# Reshaping a minibinder against a Sulfuricurvum Hpt domain

The target is an Hpt domain-containing protein from Sulfuricurvum sp.

Target sequence: MMDNTLYIEGIDIKSALGRVAGNEKLLRKLLGRFVETQTDAITRIKTAIALNDLETAIRESHTIKGLAGNFGANTLFHNAETLEFLLREPMRDHLDEVLLTLEIEFKQIMKKITVSLAITEVSPQTNLQ

Starting binder sequence: PPPPPPPLTPEEREAKIAEALKVIGNFAKYIYERNPGKDTPEEIEREIRYMLELIIEVLEEEL

Here is the predicted structure of the unmutated complex.
């Protein structure tokens, strides 16, 4: 184990730690649950848009925006906010570009969280004795 | 096998509850203040409920 300091590129960890009163263990668990619960979020948004179910697409975009803000993922927050705003407008110019930008950032953040949590966990017990 | 950790004293348990309340309050304040006038009450409630449920799950593991 290299150390137990949580670092995730693209996430303002200090801001998020402030909200959990410095409780890094809690922050790690909350980040893990974010990954688990939102794995299919982009797929759900794309499906809702394809079905012209804008209410669902807006709701899902707002959920990503809120969670991104809570954990200090500021680029993801802004990308989700942009999509949410665009979905509320009658003309959705650049929708494909905005959605692709959100998807790329979302997948990068989810991967970075997952990798960081795996690296900084307590080492697995060795089974070779 | 290593011995289990001792159970929390009443003072330690009270401190963990106080920490949980502080964390819940910090998230609720942040959620409420982040987009003033842009989120509906239903959206704010949904965000707070999500964080409360996650925090409760972690607390169940520790308490």
């Amino acid at each position: 184990m290299m150390d137990n300091t949580l670092y995730i590129e693209g996430i303002d960890i200090k801001s998020a730690l402030g909200r959990v009163a410095g409780n890094e263990k809690l922050l790690r668990k909350l980040l893990g649950r974010f990954v688990e619960t939102q794995t299919d979020a982009i797929t759900r948004i794309k499906t809702a848009i394809a079905l012209n179910d804008l209410e669902t697409a807006i709701r899902e975009s707002h959920t990503i925006k809120g969670l991104a803000g809570n954990f200090g993922a500021n680029t993801l927050f802004h990308n989700a906010e942009t999509l949410e705003f665009l979905l509320r407008e009658p003309m959705r110019d650049h929708l494909d570009e905005v959605l692709l930008t959100l998807e790329i950032e979302f997948k990068q953040i989810m991967k970075k969280i997952t990798v960081s949590l795996a690296i900084t966990e307590v080492s697995p017990q060795t089974n070779l004795q | 096998p290593p011995p289990p950790p001792p159970p929390l004293t009443p003072e330690e348990r009270e401190a963990k509850i106080a920490e949980a309340l502080k964390v819940i309050g910090n998230f609720a304040k942040y959620i409420y203040e982040r987009n003033p006038g842009k989120d509906t009450p239903e959206e704010i409630e949904r965000e707070i409920r999500y964080m409360l449920e996650l925090i409760i799950e972690v607390l169940e593991e520790e308490l």

All the structures and binding effects described here are computational predictions, not measurements.

## Arg46Lys

Modelling places Arg46Lys below the parent, which at this point is the starting design. In the binder's second helix, Arg46 packs against the target's Arg59. Two arginines can stack their flat guanidinium groups despite sharing a charge. Lysine has no such face, so it probably keeps the repulsion from Arg59 without the packing that offsets it.

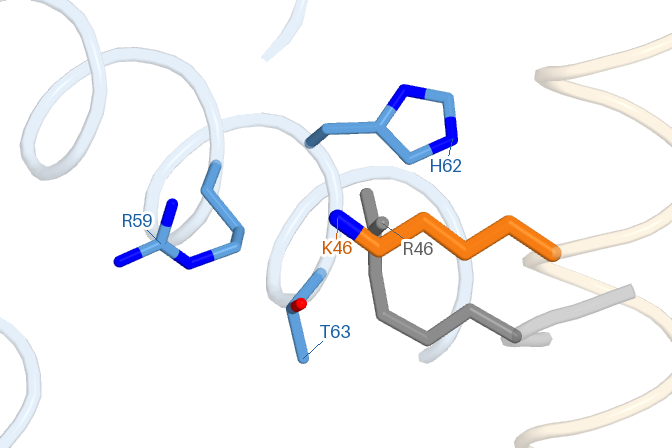
Arg46Lys, with the old side chain in gray, the new one in orange and the target's Arg59, His62 and Thr63 in blue. Throughout, dashed lines are the polar contacts of just the one model drawn; the discussion ignores those that don't recur across predictions.

## Ile31Glu

With Ile31Glu in place, the binder is predicted to bind far worse. Ile31, in the first helix, rests against the target's Asn70. The mutant cannot be placed on the target with any confidence, so we have no new contacts to read. A reasonable guess is that this position is sheltered from water, making a carboxylate a costly replacement for a hydrocarbon side chain.

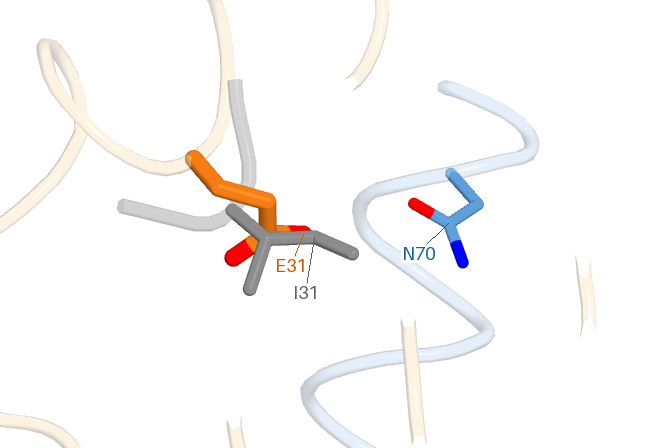
Ile31Glu beside the target's Asn70.

## Arg34Gln

Arg34Gln is expected to leave the binder less able to bind. From the first helix, Arg34 hydrogen bonds to the target's Asn70, whereas glutamine finds no lasting partner on the target. Glutamine can donate hydrogen bonds too, but it is shorter and uncharged, and it may simply fall short.

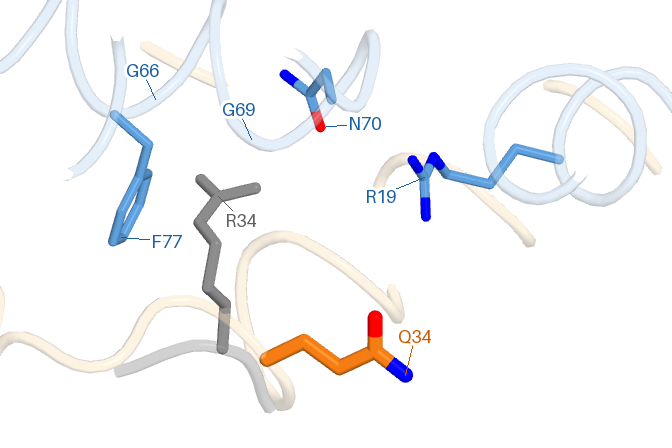
Arg34Gln with the target's Arg19, Gly66, Gly69, Asn70 and Phe77.

## Glu47Asp

Set against the parent, Glu47Asp is a stronger binder by prediction. Glu47, in the second helix, both packs against the target's His62 and hydrogen bonds to it. Aspartate keeps the bond and gives up the packing. The contacts alone don't explain the gain, though a shorter acid has less flexibility to lose on binding. This mutant becomes the parent.

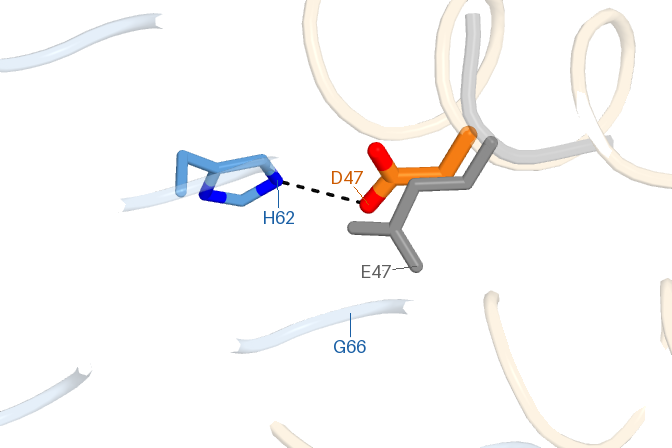
Glu47Asp with the target's His62 and Gly66.

## Arg34His

For the binder carrying Arg34His, the computed association is strongly disfavored. In the new parent, Arg34 hydrogen bonds to the target's Asn70 and also lies against its Gly66, bonding to the backbone there. Histidine holds no steady contact with the target. As with glutamine, the likely shortcoming is reach, along with the several hydrogen bond donors that arginine carries at its tip.

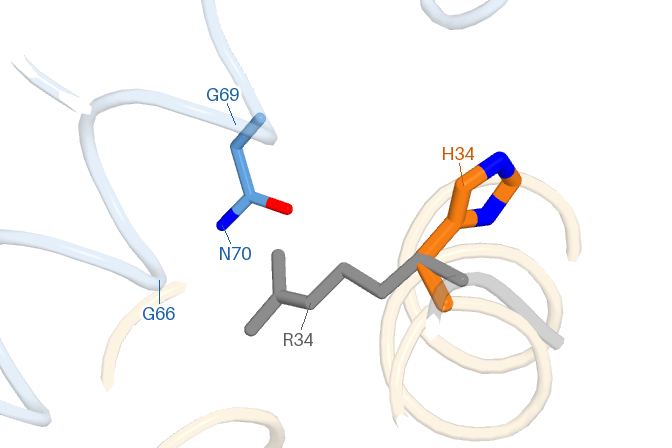
Arg34His with the target's Gly66, Gly69 and Asn70.

## Tyr30Phe

In this binder, Tyr30Phe leaves predicted binding about the same. Tyr30, in the first helix, packs against the target's Arg19, Gly69 and Asn70 and hydrogen bonds to the Gly69 backbone. Phenylalanine stays against Arg19 and Gly69 but loses the bond and the Asn70 contact. Elsewhere, the binder's Glu61 loses a salt bridge to the target's Arg33. The ring therefore seems to matter more than the hydroxyl. The parent keeps its tyrosine.

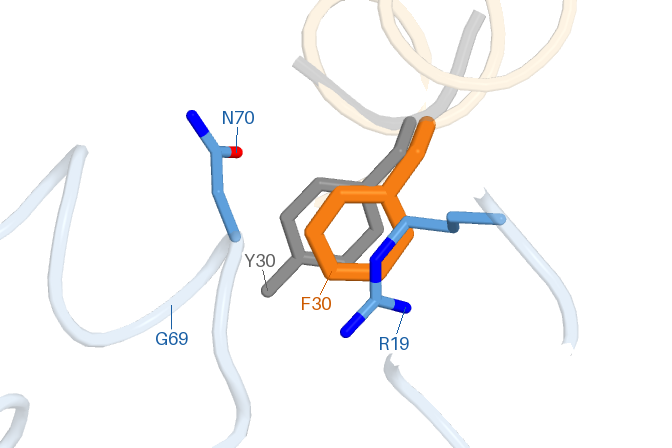
Tyr30Phe with the target's Arg19, Gly69 and Asn70.

## Phe27Tyr

The prediction for Phe27Tyr falls far below the parent. Phe27 extends from the first helix to touch the target's Arg19, Val20, Leu30 and Asn70. Tyrosine gains a hydrogen bond to Asn70, but that is the only residue it still packs against.

Other binder residues let go as well: Asn26 loses its bond to the target's Arg19 backbone, and Arg34 loses both its bond and its packing at Gly66. I suspect the hydroxyl does not fit this snug, partly hydrophobic site and shifts the ring and its helix. One new hydrogen bond is poor compensation for that.

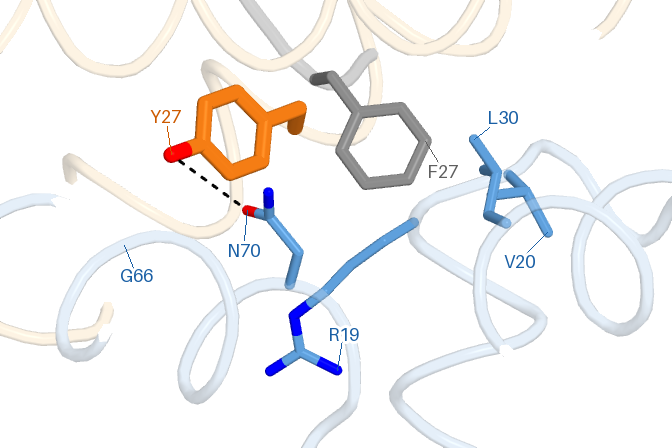
Phe27Tyr with the target's Arg19, Val20, Leu30, Gly66 and Asn70.

## Glu43Thr

With Glu43Thr, the modelled complex binds much more weakly. Glu43, in the second helix, packs against the target's His62 and forms a salt bridge with its Arg88, while sitting close to the like-charged Glu84. Threonine keeps only the His62 contact. It removes an attraction and a repulsion together, and the result suggests that the attraction is worth considerably more.

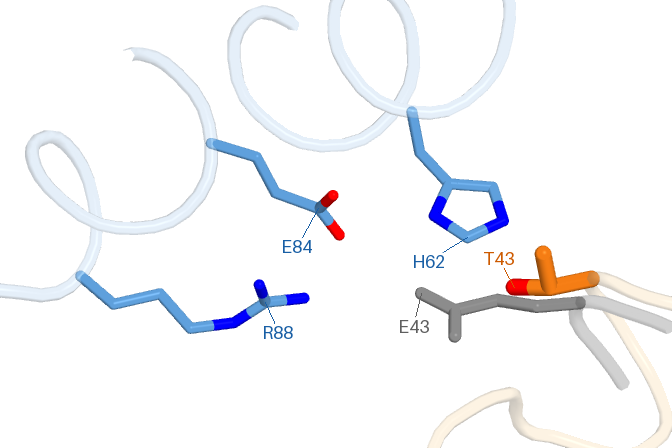
Glu43Thr with the target's His62, Glu84 and Arg88.

## Leu54Met

Leu54Met is predicted to make the binder better able to bind. Both side chains pack from the second helix against the target's Leu30 and Arg33. The visible change is one turn away, where the binder's Met51 gains contacts with the target's Leu30 and Phe71. Unbranched, flexible methionine may let this hydrophobic cluster settle more closely than leucine does. Met54 joins Asp47 in the parent.

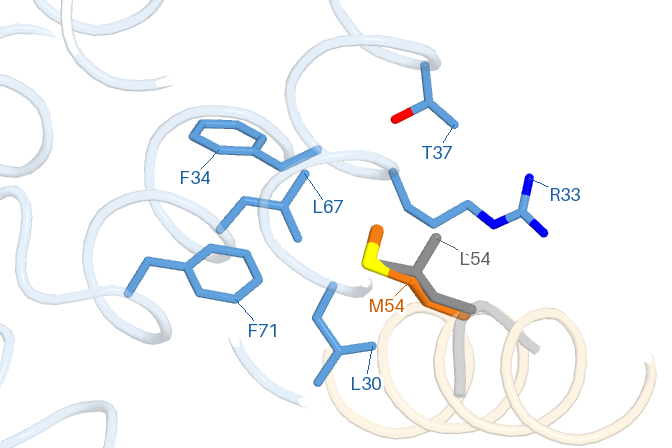
Leu54Met with the target's Leu30, Arg33, Phe34, Thr37, Leu67 and Phe71.

## Glu43Lys

Compared with the parent, Glu43Lys is computed to be a far weaker binder. Lysine still packs against the target's His62, but the salt bridge to Arg88 gives way to two neighboring positive charges. The binder's Met51 also loses the target's Leu30 and Phe71, and a new contact between the binder's Glu62 and the target's Lys29 does not make up for it. Threonine and lysine both forfeit the Arg88 bridge, which points to it as the main reason this position prefers an acid.

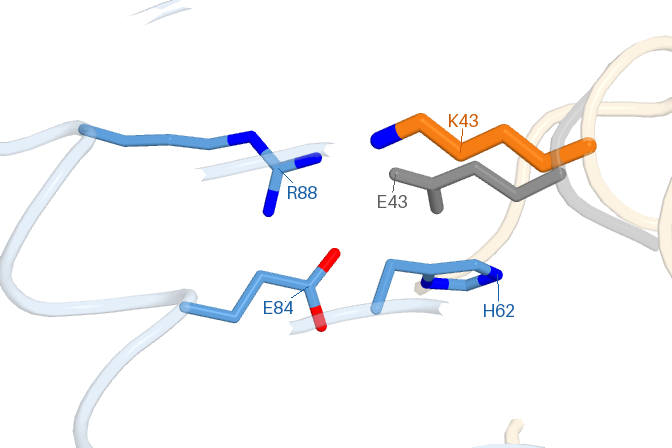
Glu43Lys with the target's His62, Glu84 and Arg88.

## Tyr30Phe in the Met54 background

For Tyr30Phe in this background, predicted association is on par with the parent. Phenylalanine keeps the packing against the target's Arg19 and Gly69 and gives up the hydrogen bond to the Gly69 backbone. A bond at an interface must replace one made to water, so its net value can be small, as it appears to be here. Tyr30 stays.

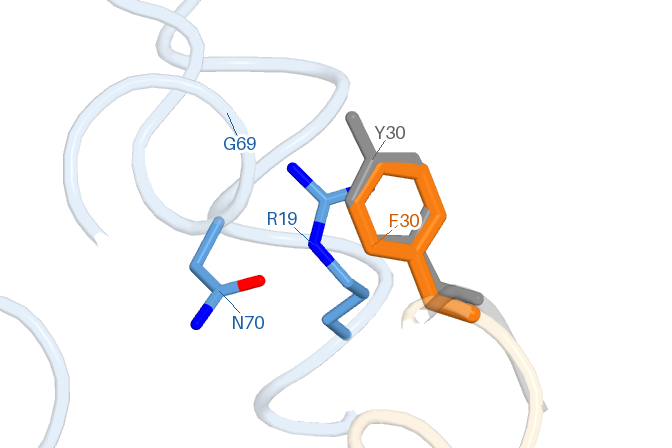
Tyr30Phe beside the target's Arg19, Gly69 and Asn70.

## Arg34His in the Met54 background

In this parent, Arg34His reduces predicted binding, though less severely than before. The arginine's contacts with the target's Gly66 and Asn70 disappear, and histidine instead settles against the target's Phe77. The binder's Lys38 gains a salt bridge to the target's Glu81, while its Met51 loses the target's Leu30. The new contacts may soften the loss, but they don't appear to replace arginine's hydrogen bonds.

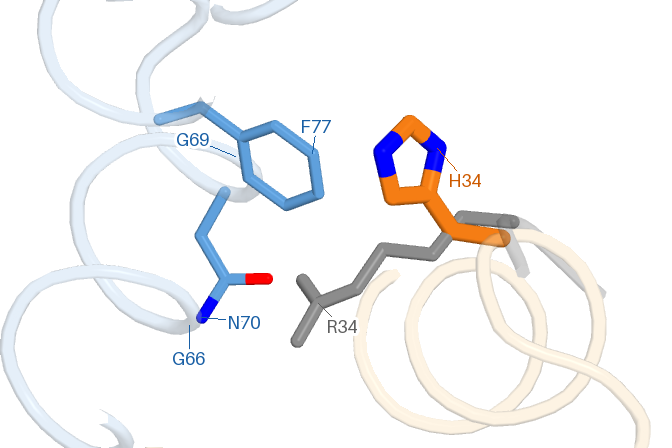
Arg34His with the target's Gly66, Gly69, Asn70 and Phe77.

## Asp47Arg

Modelling puts Asp47Arg far below the parent. Here Asp47 hydrogen bonds to the target's His62 and packs against it, while the arginine mutant yields no reliable bound arrangement. Size and charge change together, so we can't separate their effects. Still, the order of aspartate, then glutamate, then arginine fits a site that prefers a compact hydrogen bond acceptor.

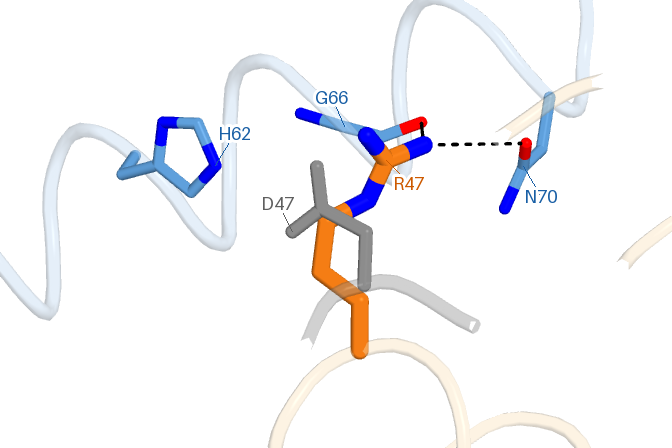
Asp47Arg with the target's His62, Gly66 and Asn70.

## Met51Leu

With Met51Leu in place, the binder is expected to bind worse. Met51 reaches from the second helix to the target's Leu30, Asn70 and Phe71. Leucine only grazes Asn70, and the binder's Ile31 loses its own contact with that residue. Leucine is amply hydrophobic, so the likely problem is shape: its shorter, branched chain does not span the same surface.

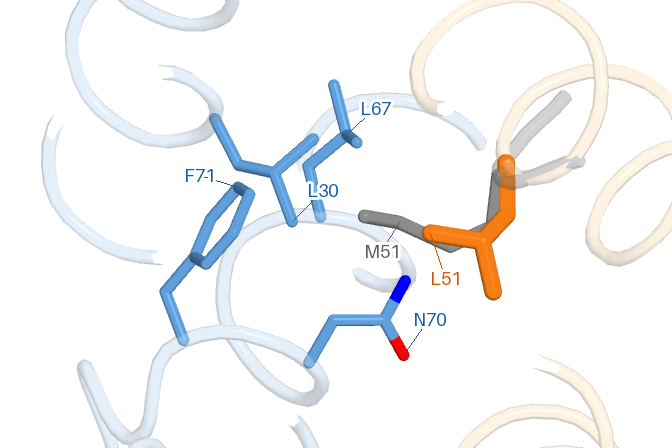
Met51Leu with the target's Leu30, Leu67, Asn70 and Phe71.

## Val58Ile

Val58Ile should, by prediction, leave the binder better able to bind. Toward the end of the second helix, Val58 packs against the target's Leu26, Lys29 and Arg33. Isoleucine keeps all of these and also reaches Leu30. It has the same branching near the backbone and one extra carbon, which probably fills spare room without disturbing the fit. Ile58 is carried forward.

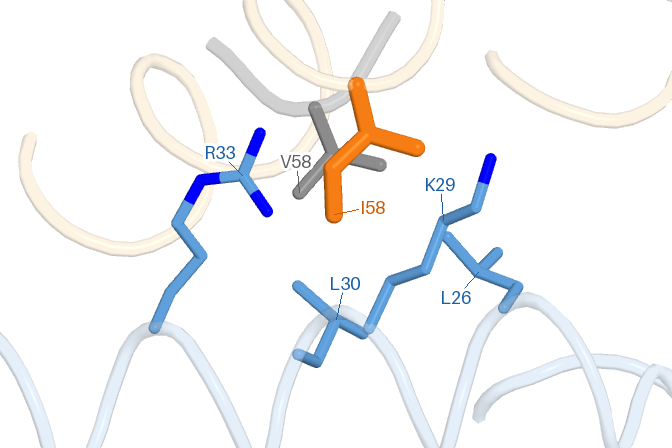
Val58Ile with the target's Leu26, Lys29, Leu30 and Arg33.

## Tyr50Leu

Set against the parent, Tyr50Leu is predicted to be the stronger binder. Tyr50, in the second helix, hydrogen bonds to the target's Thr37 and Gln38 and packs against its Leu67. Leucine keeps only the Leu67 contact, so the contacts don't account for the improvement. Perhaps those bonds are worth little, and a smaller side chain that favors helices sits more comfortably here. The substitution is kept.

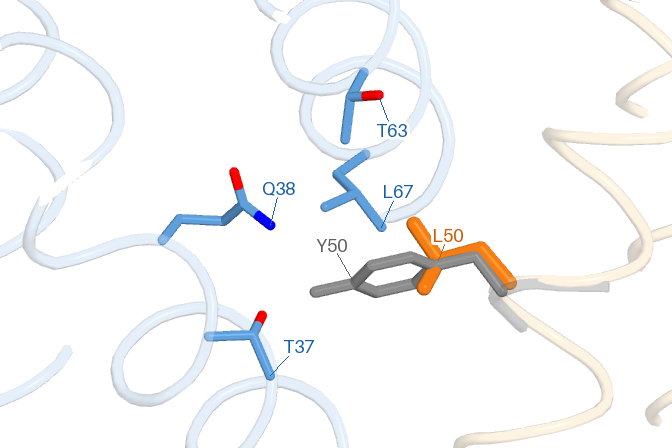
Tyr50Leu with the target's Thr37, Gln38, Thr63 and Leu67.

## Glu47Asp + Tyr50Leu + Leu54Met + Val58Ile

The best design overall carries these four substitutions, all in the second helix. It is predicted to bind far better than the starting design, and its interface is modelled with confidence.

Final binder sequence: PPPPPPPLTPEEREAKIAEALKVIGNFAKYIYERNPGKDTPEEIERDIRLMLEMIIEILEEEL

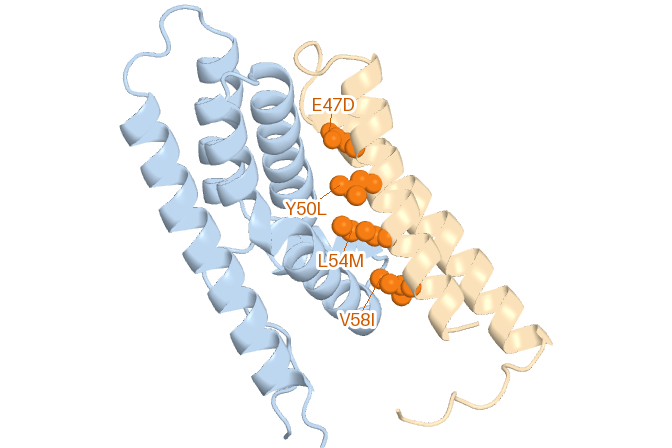
The whole final complex, with the target in pale blue, the binder in pale orange and the side chains that differ from the start as orange spheres.

## What this target wants from a binder

The predictions favor close hydrophobic packing around the target's Leu30, which the binder's Phe27, Met51, Met54, Ile55 and Ile58 all touch. Shape matters: methionine is preferred to leucine at binder positions 51 and 54, and isoleucine to valine at 58. Nearby, they favor leucine over tyrosine at 50, against the target's Leu67, and isoleucine over glutamate at 31, against its Asn70. Position 30 accepts either tyrosine or phenylalanine against the target's Arg19 and Gly69.

Among the polar positions, the predictions favor the binder's Arg34 for reaching the target's Gly66 backbone and Asn70, Glu43 for pairing with Arg88, and a short acid, Asp47, for bonding to His62. The binder's Arg46 suits the target's Arg59 better than lysine does.

They disfavor adding a hydroxyl at binder position 27, an acid at 31, a shorter side chain at 34, removing the acid at 43 and putting a long basic side chain at 47. Nor do they reward hydrogen bonds for their own sake: tyrosine gains one at 27 and fares far worse, while leucine gives them up at 50 and fares better.